Q: The site centers on a tyrosine in a strand of the target, major urinary protein 20-like from Gerbillinae, possibly just one domain of it.

The target sequence is: MKLLLLLLGLGLTLASVHGQPFDPKELEGEWYTIRLASSRREKVEEEGSMRVFMEHMKAFKNKSIGFEFHTIVNEECVKHYVVADETTEPGKYSVEYDGHNKFTLFEADPDVYAIFELTNFKDGKSFKLVVLYAREPDVSQEIKNKFEDLREKHGISKANMVDLTKADACRRT

The starting design, a 64-residue minibinder, is: MEIKSEEISSSISLKQILRIAEAFLDDDPNIIVKIYKKLEGGKYVYEMYLIKDDKLIVFRFEVQ

Co-folded model of the target and the binder:
């Protein structure tokens, strides 16, 4: 009732498009990769480009997000930095990394964990990735179950899930 | 004065390096950006310095 009366004023009706809002500043700081699941298993296996060990997220004033992470290639730590931009669709981001990626924040408690869902597009093909990040090197089974529910929702096989909680040899320095 | 340095080594294009610089400059236009191409151990690397007041961020990238 009150909202309809406010809409009679001036032109906020067409400008008020709300996605699933989160403030990127809530994600700022240190993160650990806990679990990954990909519809293309090779992307998250050893030396896969999506076998990402997250380290840090930076929120820019323009709502872009900087991701600092490493991968392991030939037993060497390779650090990466990419900048994701919000698309015209609120809450949906794009980033260039091993192709074109579109992602959203599916669920988070910003002080504890964040679950992202992503689609990669490269060479006329696409695949899905779901990822669980946390502020600590591991999380409770309850949080892992939330990740598993999302993996099943996307039809990603459990065999295509990897647990990275014990796999990061690089972060200690 | 305190200097914070971060070292990042990745295989990346110069265009991607400039996108990172653009994001930081959009956030704070008073950041000084310096980019150097260096030869180290027979490989070319880029070093990007982001400088604001007493703070320094350093990115290092292998040439792609």
């Amino acid at each position: 009732m009150k909202l309809l009366l406010l809409l009679l004023g001036l032109g906020l009706t067409l400008a008020s498009v709300h996605g699933q809002p989160f403030d990127p500043k809530e994600l700022e700081g240190e993160w650990y990769t806990i679990r990954l699941a990909s519809s293309r298993r090779e992307k998250v296996e050893e030396e896969g480009s999506m076998r990402v060990f997250m380290e840090h997220m930076k929120a820019f004033k323009n709502k872009s997000i900087g991701f600092e992470f490493h991968t392991i290639v030939n037993e060497e730590c390779v650090k990466h930095y990419v900048v994701a931009d919000e698309t015209t669709e609120p809450g949906k981001y794009s980033v260039e990394y091993d192709g074109h990626n579109k992602f959203t924040l599916f669920e988070a408690d910003p002080d504890v964990y964040a679950i992202f869902e992503l689609t990669n597009f490269k060479d006329g093909k696409s695949f899905k990735l779901v990822v669980l990040y946390a502020r600590e090197p591991d999380v409770s089974q309850e949080i892992k179950n939330k990740f598993e529910d999302l993996r099943e929702k996307h039809g990603i096989s459990k065999a295509n899930m990897v647990d990275l909680t014990k796999a990061d040899a690089c972060r200690r320095t | 004065m305190e200097i914070k340095s971060e070292e990042i080594s990745s295989s990346i294009s110069l265009k991607q390096i400039l996108r990172i610089a653009e994001a930081f400059l959009d956030d704070d236009p008073n950041i000084i950006v310096k980019i150097y191409k260096k030869l180290e151990g027979g490989k070319y690397v880029y070093e990007m310095y982001l400088i604001k007041d007493d703070k320094l961020i350093v990115f290092r990238f292998e040439v792609q």

How do they fit together?

A: The binder's first strand and the following loop run along target Lys79 to Tyr81, while its helix lies over target Phe60, Tyr81 and Val83. All structures and outcomes here are model predictions, untested by experiment.

Q: I'm deciding whether to order a candidate with S10F, R19Y, I20T and D27Y. Is it predicted to bind better or worse than the start?

A: Worse, with no reliable binding arrangement. In the start, binder Ser10 sits against target His80, Arg19 forms a salt bridge with target Asp85, Ile20 rests on target Tyr81, and Asp27 hydrogen-bonds to the backbone of target Lys61. Added bulk and lost charge are plausible causes, but the changes can't be separated.

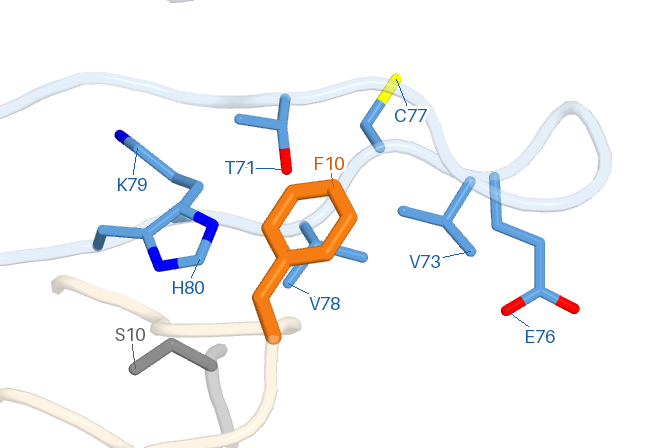
S10F near target Val78, Lys79 and His80, overlaid on the earlier pose, with the old side chain gray, the new one orange and target residues blue. Only one of the repeated predictions is pictured each time, with dashes for its possible hydrogen bonds; some don't hold up in repeat predictions, and the text doesn't count them.

Q: Suppose the start acquires S10H, A23M, F24L and D27E. Which way does predicted binding move?

A: Downward, and the placement becomes uncertain. Binder Ala23 nestles against target Phe60 and Val83, where methionine may not fit. Leucine also removes the ring that binder Phe24 lays against target Lys58, Phe60 and Tyr81. Any of the four could contribute.

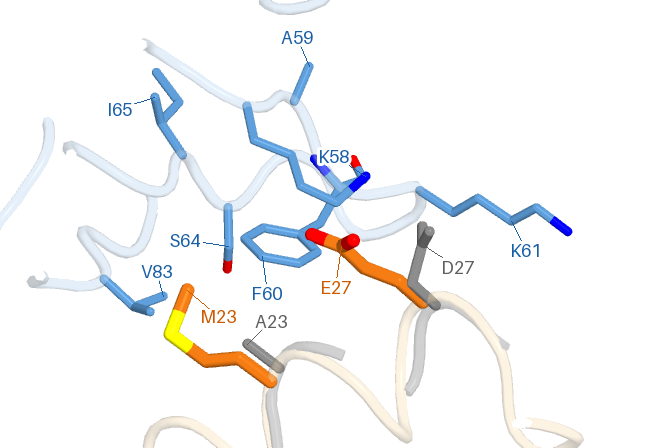
A23M and D27E, overlaid on the earlier pose near target Lys58, Phe60, Lys61 and Val83.

Q: What is the expected effect on affinity of I8E with A23P?

A: A decrease, with no dependable pose. Binder Ile8 lies against target Glu68, Lys79, His80 and Tyr81, so glutamate would trade a hydrophobic contact for a negative charge beside Glu68. Proline at 23 could also distort the binder's helix.

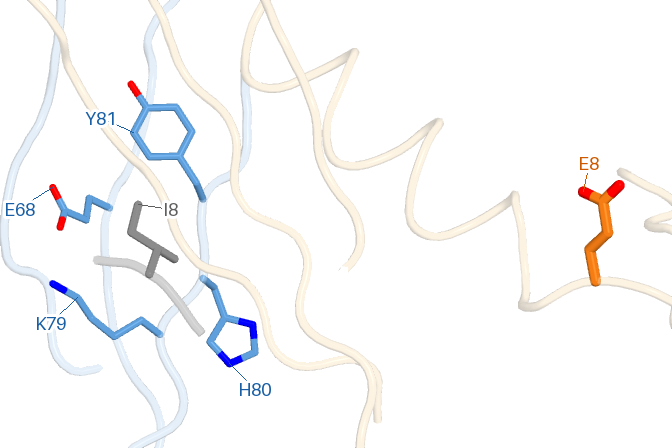
I8E, overlaid on the earlier pose among target Glu68, Lys79, His80 and Tyr81.

Q: Is A23G alone predicted to bind better or worse?

A: Worse, and the model cannot settle on a pose. Glycine removes the methyl group touching target Phe60 and Val83, and it tends to loosen helices. Either effect could explain why so small a change matters.

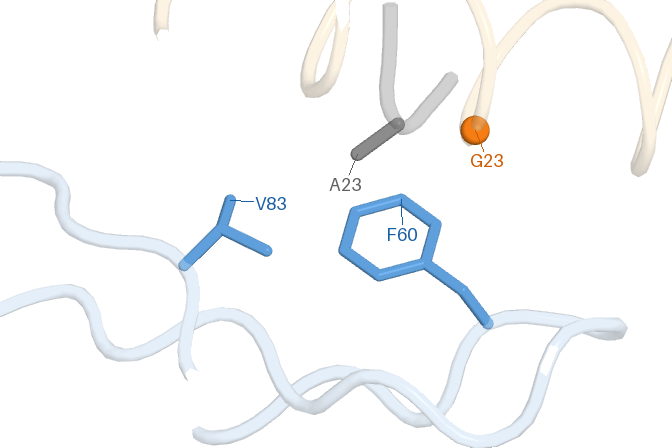
A23G beside target Phe60 and Val83.

Q: If the start acquires I8Y, where does predicted binding go?

A: Upward. Binder Tyr8 keeps isoleucine's contacts with target Glu68, Lys79, His80 and Tyr81, and adds a hydrogen bond to Glu68. A ring with a polar tip seems to suit this partly charged patch. Binder Arg19 also gains a hydrogen bond to target Ser64. This candidate becomes the best design so far.

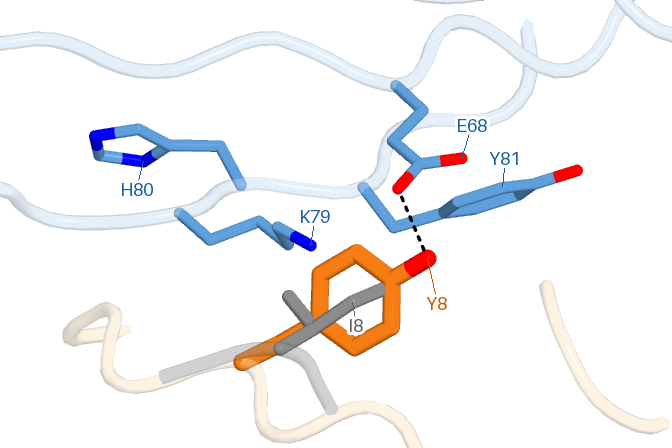
I8Y among target Glu68, Lys79, His80 and Tyr81.

Q: What do you expect for affinity on adding E7Q, S9L, S10M and R19W?

A: A large predicted decrease, without a credible pose. Tryptophan cannot reproduce binder Arg19's salt bridge to target Asp85. Larger side chains at binder 9 and 10 might also disturb the loop, where Ser9 pairs with the backbone of target Lys79. Binder Glu7 only grazes that lysine.

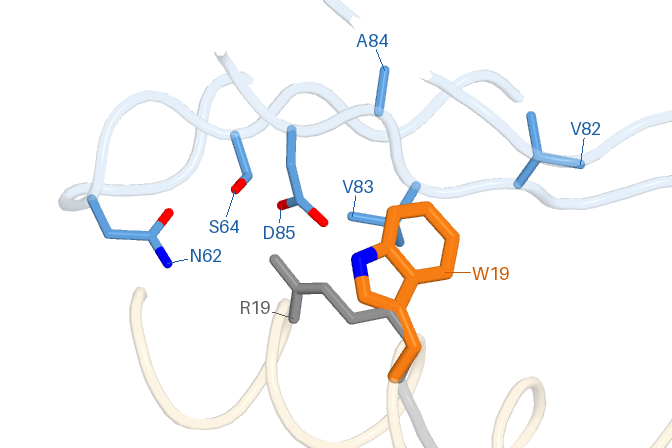
R19W, overlaid on the earlier pose near target Ser64, Val83 and Asp85.

Q: Would S9N, I12Q, I20V and V45I be predicted to bind better or worse than the best design so far?

A: Better, so all four carry forward. Binder Asn9 retains the backbone pairing with target Lys79, and Val20 still meets target Tyr81 and Val83. Binder Gln12 now brushes target Tyr81 and Val82, while position 45 stays off the interface. These modest differences don't reveal which change helps.

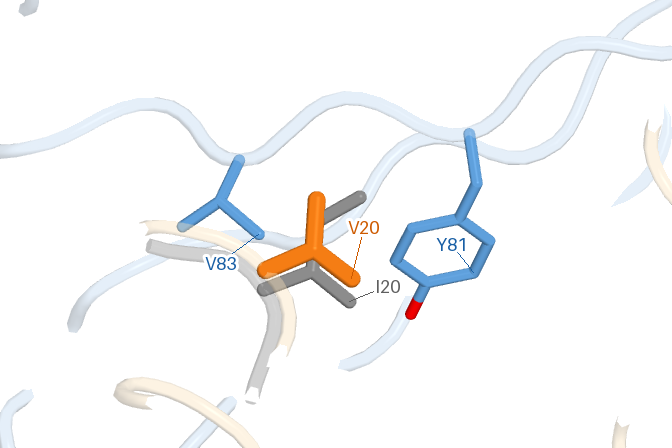
I20V beside target Tyr81 and Val83.

Q: Imagine that design acquires V20M and F24E. Which way does the prediction move?

A: Sharply downward, with no trustworthy placement. Both binder positions lie against target Tyr81. Glutamate at 24 replaces an aromatic ring with a charge beside target Phe60, probably a poor trade despite target Lys58 nearby. The longer methionine may also crowd target Val83.

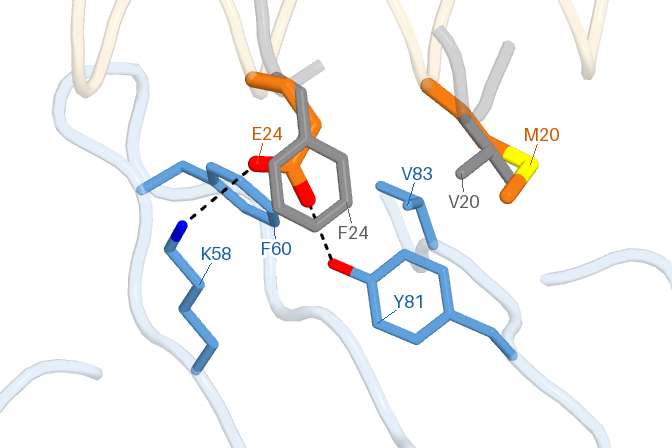
F24E and V20M near target Lys58, Phe60, Tyr81 and Val83.

Q: What is the expected effect of A23V with D27P?

A: A large drop in predicted affinity, and an unresolved pose. By now binder Asp27 makes a salt bridge with target Lys58 and hydrogen bonds with target Lys61. Proline has neither the charge nor a backbone NH. Branched valine may also be too wide for binder Ala23's spot against target Phe60 and Val83.

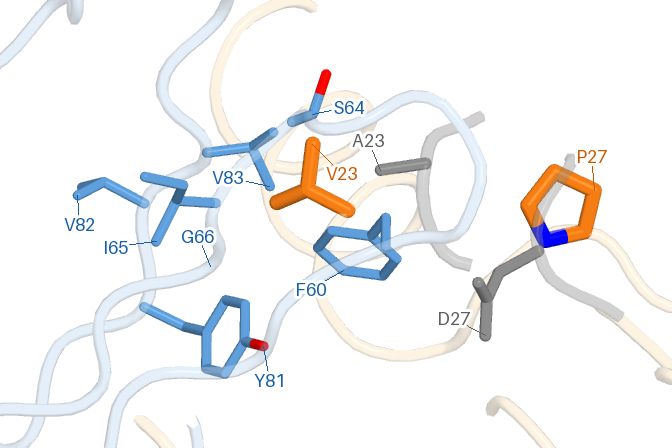
D27P and A23V, overlaid on the earlier pose near target Phe60, Tyr81 and Val83.

Q: I'm considering K4I, M48I and F59M. Better or worse in the predictions?

A: Much better, and this becomes the best design so far. Binder Met59, in the fourth strand, contacts target Tyr81 as phenylalanine did, while positions 4 and 48 make no lasting target contact. Elsewhere, binder Glu6 gains a salt bridge to target Lys79, and Asn9 gains hydrogen bonds to the backbone of target Cys77 and Lys79, though binder Gln16 stops resting against target Glu96. The binder may settle differently, but no single change can take the credit.

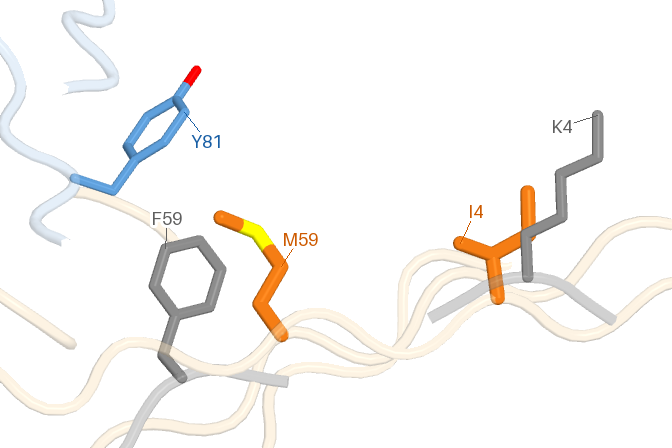
F59M and K4I, with target Tyr81.

Q: If it then acquires E6F, R19Y, D27N and D28E, where does modelled binding go?

A: Far downward, with no convincing pose. The changes remove the charges behind the salt bridges from binder Glu6 to target Lys79, Arg19 to target Asp85, and Asp27 to target Lys58. That probably outweighs any relief from removing Glu6's charge near target Glu68. Binder Asp28 has no regular target partner.

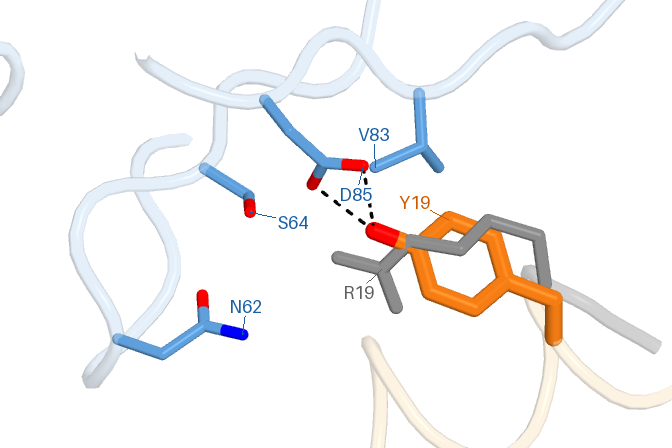
R19Y near target Asn62, Ser64, Val83 and Asp85.

Q: What happens to expected affinity with E7N and K37P?

A: It increases, and both changes are kept. Binder position 7 only skims target Lys79 before and after, and position 37, in the second strand, stays clear of the target. Binder Asp27 even loses the hydrogen bond from its own backbone to target Lys61. The contacts don't explain this gain.

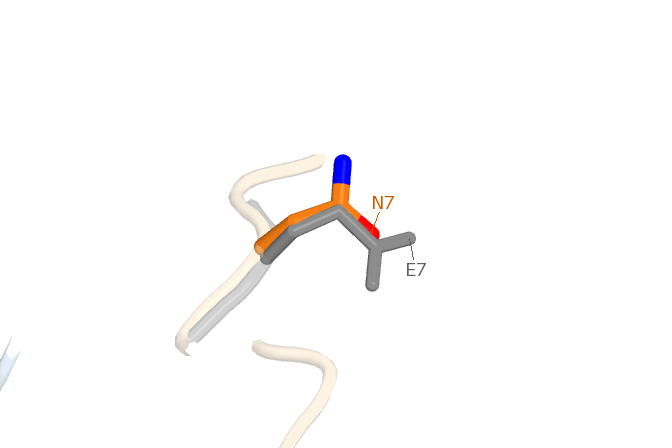
E7N, with no target residue near enough to draw.

Q: Is a candidate with V20A, D27S and F61R predicted to bind better or worse?

A: Much worse, and its placement is unreliable. Binder Val20 and Phe61 both touch target Tyr81, so alanine shrinks that hydrophobic cover while arginine brings a charge into it. Serine also gives up binder Asp27's salt bridge to target Lys58. Each is a plausible cost.

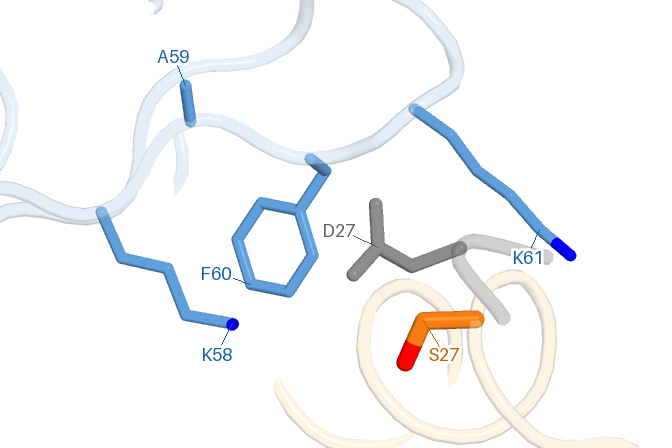
D27S near target Lys58, Ala59, Phe60 and Lys61.

Q: Suppose the best design so far takes Q16T, K55V and V58I. Which direction is predicted?

A: Steeply downward. Binder Gln16 hydrogen-bonds to the backbone of target Glu96, which the shorter threonine hardly reaches. Binder 55 and 58 remain off the interface, yet Asn9 loses its hold on target Cys77, Val78 and Lys79. Binder Asp27 regains its backbone hydrogen bond to target Lys61, apparently too little to compensate.

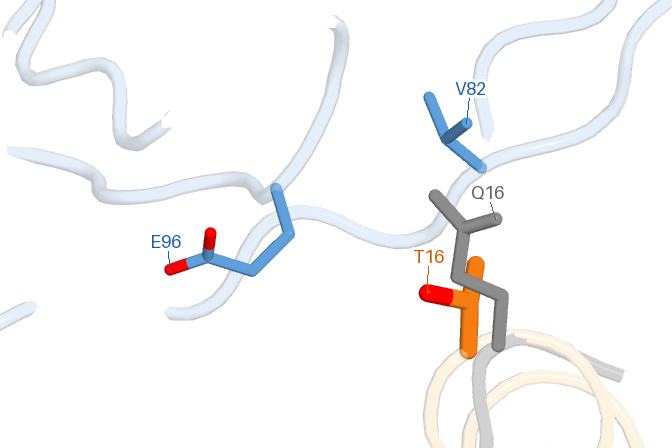
Q16T near target Val82 and Glu96.

Q: What is the expected effect on affinity of E6Y, N9Q and F24Y?

A: A large decrease. Binder Tyr6 loses the salt bridge to target Lys79. Binder Gln9 keeps the backbone pairing there but loses asparagine's additional bonds to the backbone of target Cys77 and Lys79, and binder Ser10 lets go of target Lys79 and His80. New hydrogen bonds, from Gln9's backbone to target His80 and from binder Tyr24 to target Tyr81, seem not to repay those losses.

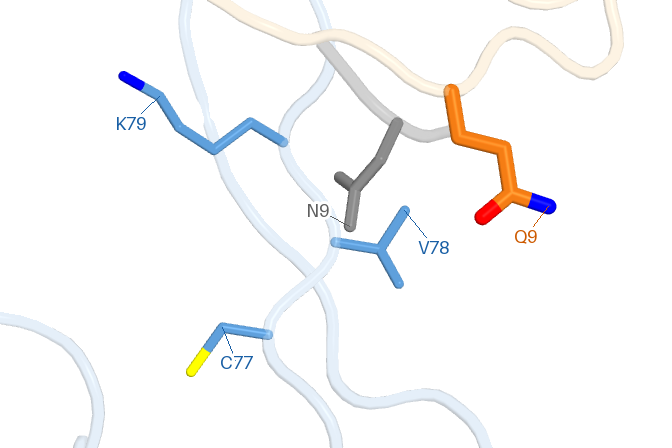
N9Q beside target Cys77, Val78 and Lys79.

Q: Would G41D with D54G be predicted to bind better or worse?

A: Worse. Both sit in binder loops without sustained target contact, and binder Asp27 actually recovers its backbone hydrogen bond to target Lys61. The contacts offer no explanation, though altered loop geometry is a possibility.

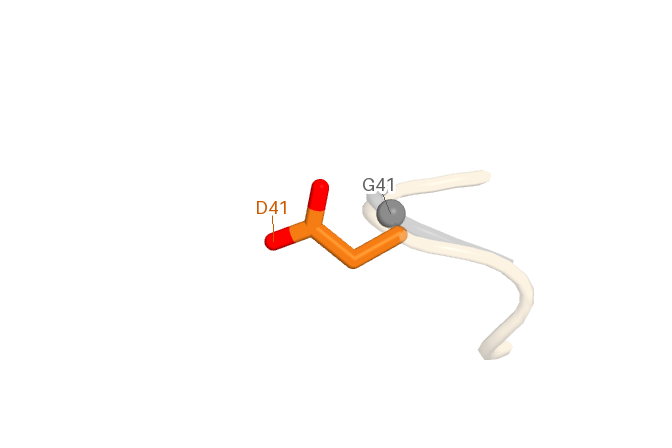
G41D, with the old binder overlaid on the new pose and no target residue near enough to draw.

Q: Which design comes out best overall?

A: The one carrying K4I, E7N, I8Y, S9N, I12Q, I20V, K37P, V45I, M48I and F59M. It is predicted to bind far better than the start, with a confidently modelled interface.

Its sequence is: MEIISENYNSSQSLKQILRVAEAFLDDDPNIIVKIYPKLEGGKYIYEIYLIKDDKLIVMRFEVQ

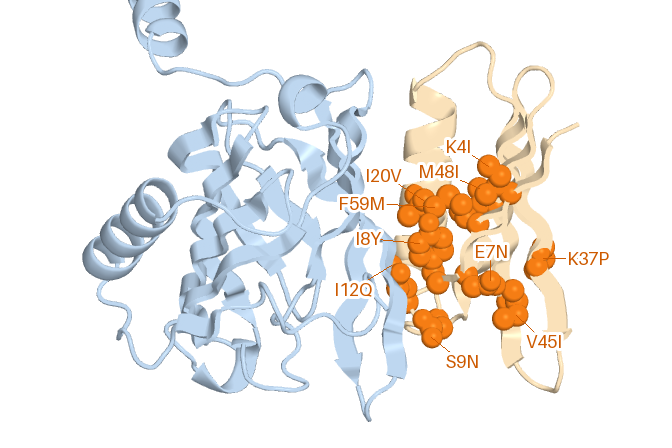
The whole final complex, with the target pale blue, the binder pale orange and side chains that differ from the start as orange spheres.

Q: What does this target want from a binder?

A: The predictions favor hydrophobic cover over target Phe60, Tyr81 and Val83, supplied by binder Val20, Ala23, Phe24, Met59 and Phe61. They also favor tyrosine at binder 8, reaching target Glu68, and small polar residues at 9 and 10, bonding to the target backbone around Lys79. Binder Gln12 and Gln16 add hydrogen bonds to the backbone of target Tyr81 and Glu96. Around these, the favored design pairs binder Glu6 with target Lys79, Arg19 with target Asp85, and Asp27 with target Lys58.

The predictions argue against glycine at binder 23 and, less directly, against larger residues there, charges in the hydrophobic patch, proline in the helix, bulk at 9 and 10, and removal of the salt bridges. Only Tyr8's benefit and Gly23's cost rest on single changes; the rest is inferred from contacts and from changes made together.